# Fitting a nanobody to a Cetobacterium nucleotidyltransferase domain

The surface this nanobody covered, on a nucleotidyltransferase domain-containing protein from Cetobacterium, combined strands and a loop bearing aspartates with helices rich in aromatic, aliphatic and charged side chains. Every structure and binding outcome here was predicted by computer, not measured.

Target sequence: MLTREELLKSLKDNKEKLEMLGAFKIGIFGSYAKGTATEDSDIDILLELNPEGDIYGNYCNVKYFLEELYNKKVDLLTTSHFRRNYKTELAKKHNEIIQKKIMASVIYI

Starting nanobody: QVQLVESGGGLVQAEGSLRLSCLVSGDILDFIRAGWYRQAPGKQREFVARILSIGFLDYADSVRGRFTISKDNSKKTLYLQMGSLQPEDTAVYYCRLKLFDSYWGQGTQVTVSS

Modelled complex:
Amino acid sequence: MLTREELLKSLKDNKEKLEMLGAFKIGIFGSYAKGTATEDSDIDILLELNPEGDIYGNYCNVKYFLEELYNKKVDLLTTSHFRRNYKTELAKKHNEIIQKKIMASVIYI
Amino acid sequence: QVQLVESGGGLVQAEGSLRLSCLVSGDILDFIRAGWYRQAPGKQREFVARILSIGFLDYADSVRGRFTISKDNSKKTLYLQMGSLQPEDTAVYYCRLKLFDSYWGQGTQVTVSS
């Protein structure tokens, strides 16, 4: 099973490739960042994409690259998600709570 | 507190259709990372379909073109429309919602007879 330390090293080793695919900033969160991942755990990645590029295509390319590299599903969350316009104050507050929890746990490469 | 309750499973003939529902209880209004998984007897749980963070839909190759994932935020419900069902689709189907932590339903049995 892939460990937190192995995942971080692999991401760092591939940093230039990820930047070529459009990643400005990349980190892990969730169970891998907390050291509680199991064989069934997805790899949770926080991603900041280059806003000047093809954001949709770059998202897909980064996702496919990482999923092929690790032979696991990757849950790729973009930072632009936290800036979405939510229709209600309740949805907005929910998003802020989730964002705070993710940002408190994230480990950037 | 978040609870997920699946429904809509049952026994269906091959080539038939079923629609699974996953009702989300609690104050959750946006299914930004939600999906369906399944587990056949004696096998590991496998990915079926998910809604990605950018709103794109992702499917396992084995179900692409036959299954459709969707959601209705006003009803707090995630759906899986299953068409052209085959005996190989027989499994317990689970919905999953990823907020910060993952939340799983109890599962609903789908049995496809030949």

Numbering runs sequentially along each chain, without an antibody scheme. Each trial mutated the reference, the best design up to that point, and was compared with it.

## Trial 1: D27→G

The binder's D27, in CDR1, rested against target L90. Bearing the D27→G substitution, the binder was predicted to bind more strongly, and it became the reference. Glycine only grazed target L90 and H94. Removing a charge beside a leucine, or freeing the backbone, may have helped.

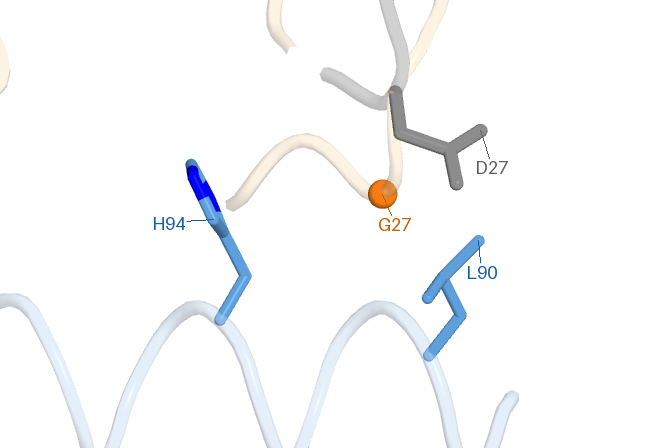
D27→G near target L90 and H94, with the old side chain gray, the new one orange and target residues blue. In every panel, a dashed line is a polar contact in that particular model; the discussion ignores those that don't recur across predictions.

## Trial 2: G27→L/D30→Q/R96→Y

G27 had little contact, while D30 and CDR3's R96 formed salt bridges with target R84 and D42, respectively. Predicted affinity after these mutations fell sharply, and no reliable pose emerged. Losing the charge pairs is a plausible cause, though the changes were not separated.

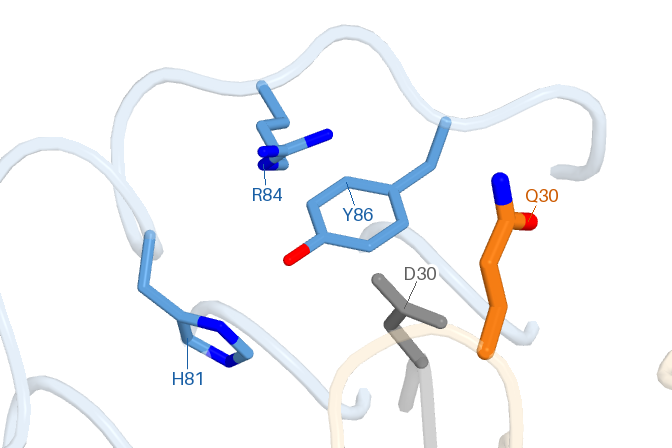
D30→Q with target H81, R84 and Y86.

## Trial 3: I32→L/R50→S/D101→E

I32 lay against target H81, and D101 brushed target K34. R50, in CDR2, paired with target D42 and E67 and hydrogen-bonded to the backbone of V74. As for this trio, the binder ended up binding far worse in the model, which could not place it confidently. Serine is too short for arginine's role, making it the likeliest suspect.

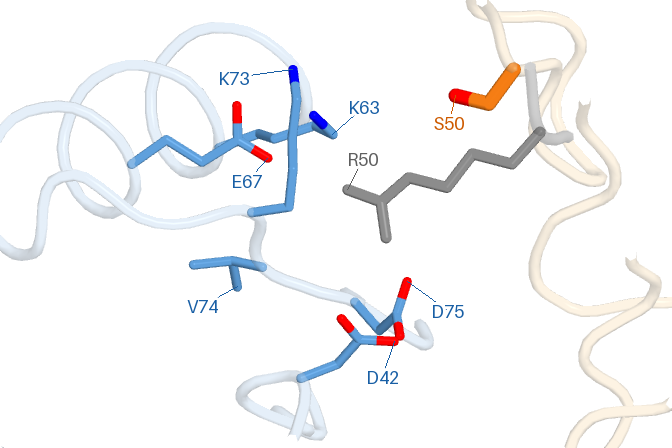
R50→S with target D42, K63, E67, K73, V74 and D75.

## Trial 4: G27→D/L29→E/F56→R

G27 and L29 skimmed the target near H94, whereas CDR2's F56 nestled among target Y56, Y59, C60, K63 and Y64. The combination weakened predicted binding. D27 and E29 gained hydrogen bonds to target H94 and T88, but R56 touched only target Y56. The lost aromatic packing may have contributed, along with undoing the first trial's mutation.

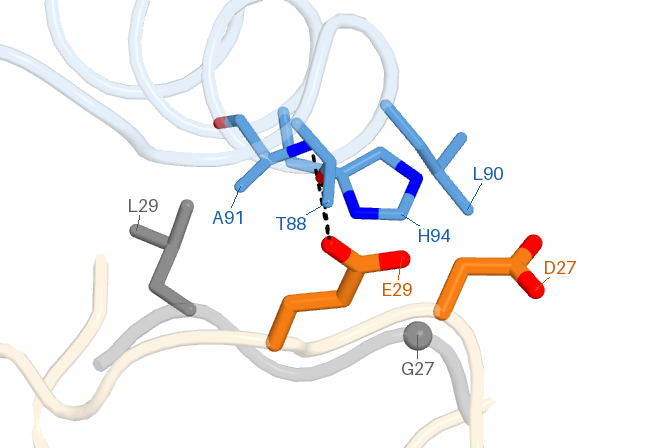
L29→E and G27→D near target T88, L90, A91 and H94, with the old binder laid onto the new pose.

## Trial 5: R50→K/S53→E/F56→K

R50 held its salt bridges, F56 sat in its largely aromatic patch, and S53 lay against target Y59 and L77 while hydrogen-bonding to T78. With these substitutions, the binder was expected to bind far less strongly and had no dependable pose. Charged side chains probably suited neither serine's close quarters nor phenylalanine's patch.

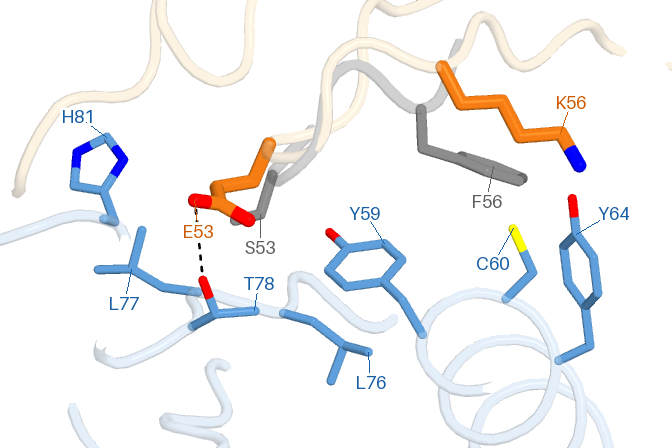
S53→E and F56→K with target Y59, C60, Y64, L76, L77, T78 and H81.

## Trial 6: K98→R

CDR3's K98 formed salt bridges with target D42, D44 and D75. Computed affinity after K98→R was essentially unchanged, so lysine stayed. Arginine kept the same partners, suggesting that this acidic cluster accepts either positive side chain.

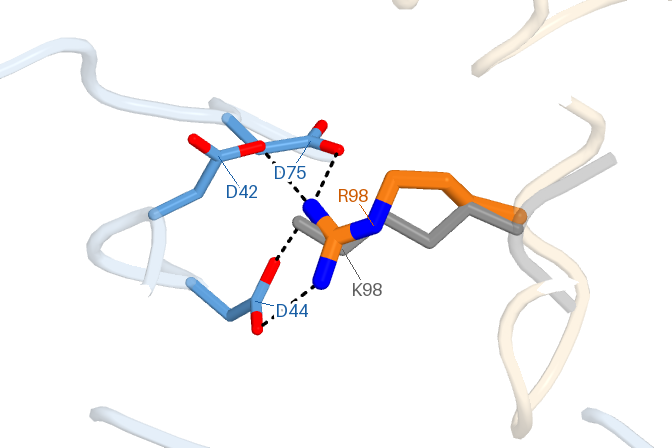
K98→R with target D42, D44 and D75.

## Trial 7: G27→N

G27 made only glancing contact with target L90 and H94. As for G27→N, the binder ended up with worse predicted binding. Asparagine leaned on target L90, and the binder's S53 lost its hydrogen bond to target T78's side chain. Since asparagine is neutral, charge alone seems not to explain aspartate's earlier disadvantage.

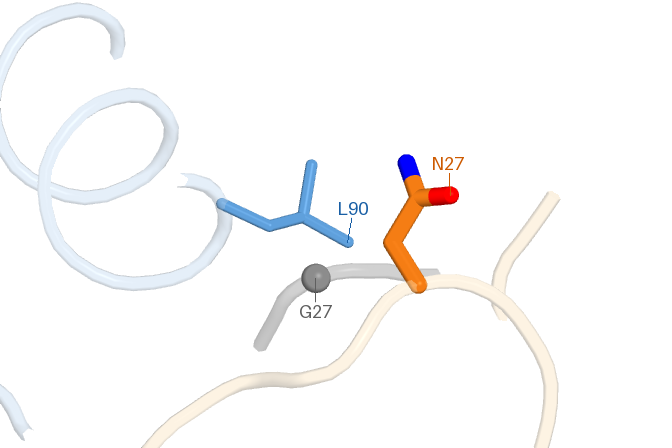
G27→N beside target L90.

## Trial 8: L29→Y/L52→M/I54→L

L29 grazed target H94 and I98. In CDR2, L52 rested on target K63, and I54 on target Y56 and Y59. Together the mutations greatly strengthened predicted binding, and all were carried into the new reference.

Y29 settled against target L90 and A91, M52 added target Y59, and L54 added target T78. A larger ring and reshaped hydrophobic side chains probably fitted these surfaces more fully, but no single mutation can take the credit.

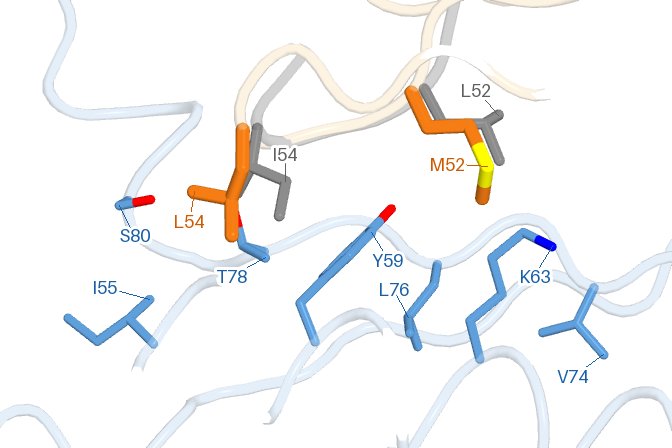
I54→L and L52→M with target I55, Y59, K63, V74, L76, T78 and S80.

## Trial 9: R50→F

R50 paired with target E67 and hydrogen-bonded to the backbone of V74, despite the like charges of target K63 and K73 nearby. Bearing R50→F, the binder was predicted to bind far less strongly. Phenylalanine lost those interactions and scarcely reached target D75. Arginine's polar bonds apparently outweighed any repulsion from the lysines.

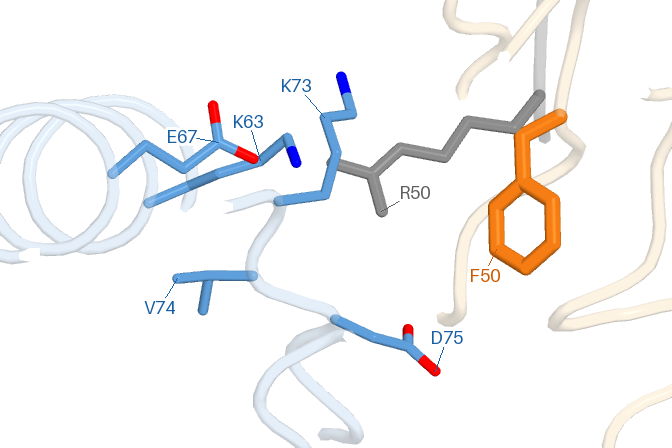
R50→F with target K63, E67, K73, V74 and D75.

## Trial 10: I28→Y/R33→Y/D101→Q

I28 brushed target H94, and D101 now paired with target K34. CDR1's R33 lay against target F29 and formed salt bridges with D44 and D75. Modelled affinity after these mutations was greatly reduced, with no trustworthy pose. Neutral replacements cannot form those salt bridges, which may explain the drop.

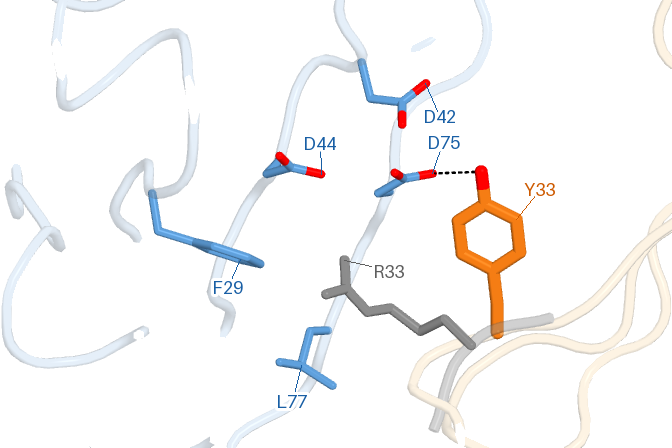
R33→Y with target F29, D42, D44, D75 and L77.

## Trial 11: I28→T/I32→Q/M52→V

I28 lightly touched target H94, I32 rested on target H81, and M52 spanned target Y59 and K63. As for this set, the modelled binder ended up binding much worse. T28 remained peripheral and Q32 added target R84, but the shorter V52 lost target K63. The binder's R33 also let go of target F29 and D44, so the disturbance seems to have spread beyond the mutated positions.

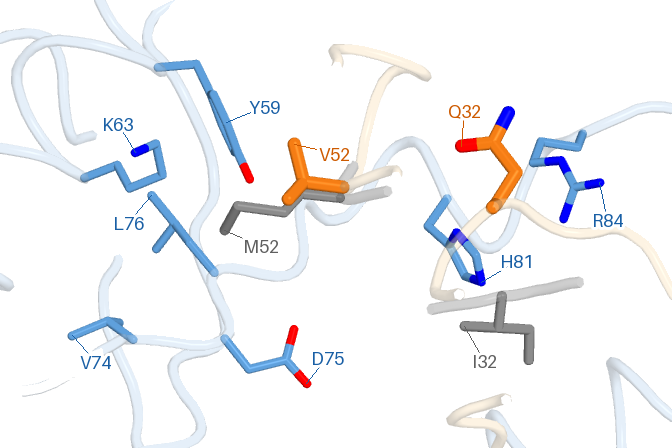
M52→V and I32→Q with target Y59, K63, V74, D75, L76, H81 and R84.

## Trial 12: G27→I/D30→F/S53→R

G27 skimmed target H94, D30 paired with target R84, and S53 hydrogen-bonded to the target backbone at L76 and T78. The mutations severely weakened predicted binding and left the pose uncertain. Arginine may have been too bulky for serine's niche, and phenylalanine could not replace the salt bridge.

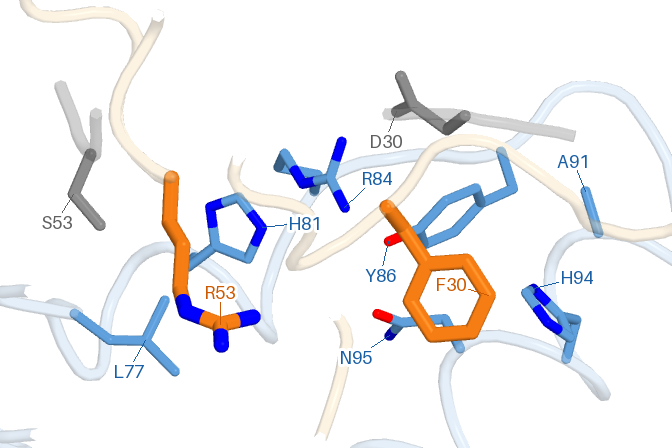
S53→R and D30→F near target L77, H81, R84, Y86, A91, H94 and N95, with the variant laid onto the earlier design's pose.

## Trial 13: G27→T/R33→I/S53→T

G27 sat by target H94, R33 paired with target D44 and D75, and S53 lay along target L76 to T78. Carrying these substitutions, the binder was expected to bind less strongly. T27 gained a hydrogen bond to target H94, but I33 merely touched target D75, and T53 lost target T78. The missing salt bridges may have cost more than the new contacts returned.

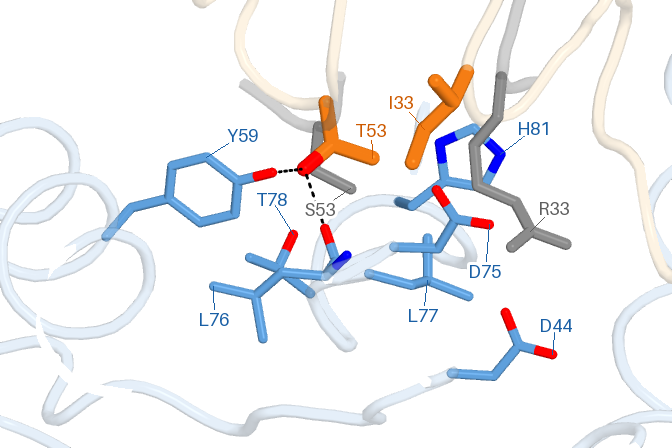
S53→T and R33→I with target D44, Y59, D75, L76, L77, T78 and H81.

## Trial 14: L99→S

CDR3's L99 rested against target I98. Predicted affinity after L99→S was reduced. Serine still touched that isoleucine, but a small polar side chain presumably covers it less well than leucine does.

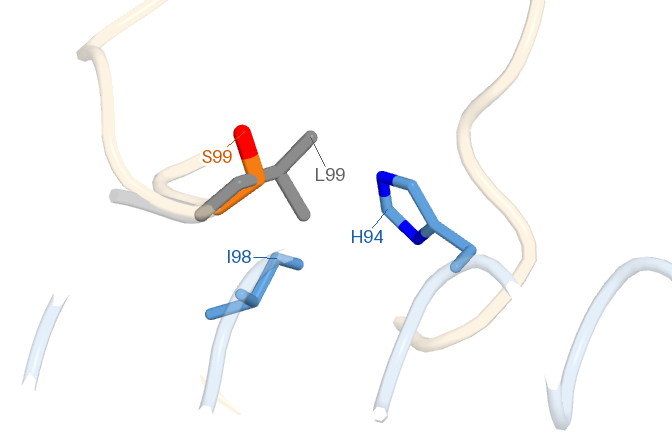
L99→S with target H94 and I98.

## Trial 15: G27→H

G27 only just reached target H94. As for G27→H, the binder ended up binding about as well as before in the model, and glycine was kept. Histidine lay against target L90, as aspartate and asparagine had. The contacts do not explain why it was tolerated when those smaller residues were not.

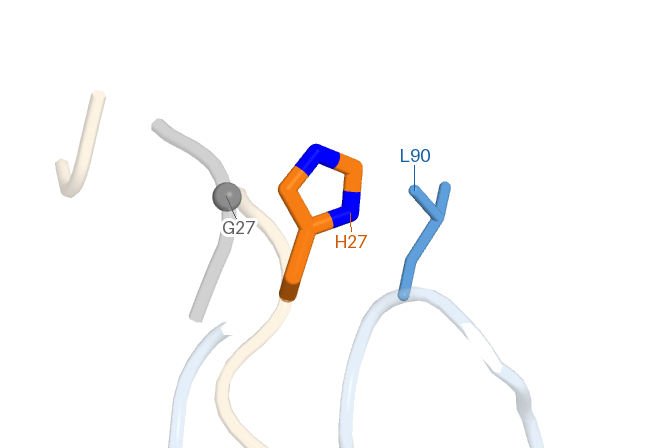
G27→H beside target L90.

## Trial 16: I28→D

I28 made only faint contact with target H94. I28→D strengthened predicted binding and was carried forward. D28 sat against target L90 and A91, and its backbone hydrogen-bonded to target H94 and N95. The binder's Y29 shifted onto target H94 and I98, while D30 gained a hydrogen bond to target Y86. The benefit probably came from CDR1 reseating itself, since the new charge found no salt bridge.

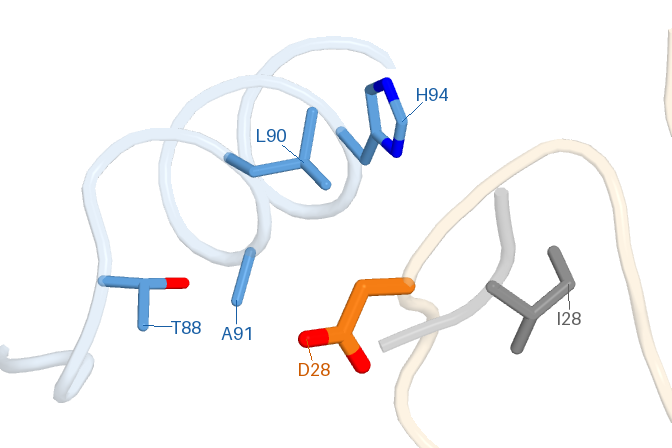
I28→D with target T88, L90, A91 and H94.

## What this target wants from a binder

The best design carried D27→G/I28→D/L29→Y/L52→M/I54→L. It had a confidently modelled interface and was predicted to bind far better than the starting nanobody.

Its sequence: QVQLVESGGGLVQAEGSLRLSCLVSGGDYDFIRAGWYRQAPGKQREFVARIMSLGFLDYADSVRGRFTISKDNSKKTLYLQMGSLQPEDTAVYYCRLKLFDSYWGQGTQVTVSS

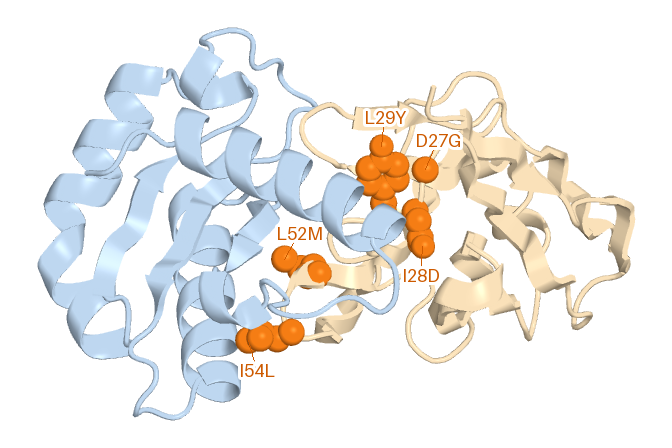
The whole final complex, with the target pale blue, the binder pale orange and side chains that differ from the start as orange spheres.

The predictions favor positive side chains at binder positions 33, 96 and 98, facing the target's acidic D42, D44 and D75, with lysine or arginine serving at 98. They favor arginine at 50, reaching target E67 and the backbone of V74.

Hydrophobic contact carried much of the rest. The preferred CDR2 laid M52, L54 and F56 along the target helix bearing Y59 and K63, with a small serine at 53 bonding to the neighboring strand. In CDR3, leucine suited position 99 against target I98. Around target L90 to I98, the predictions favor a CDR1 with G27, D28, Y29 and D30, although histidine also served at 27.

The clearest things to avoid, judging by single mutations in the model, are aspartate or asparagine at 27, phenylalanine at 50 and serine at 99. Removing the charges at 30, 33 or 96, enlarging 53, or charging 56 also accompanied weaker predicted binding, but only alongside other mutations, so those warnings are less certain.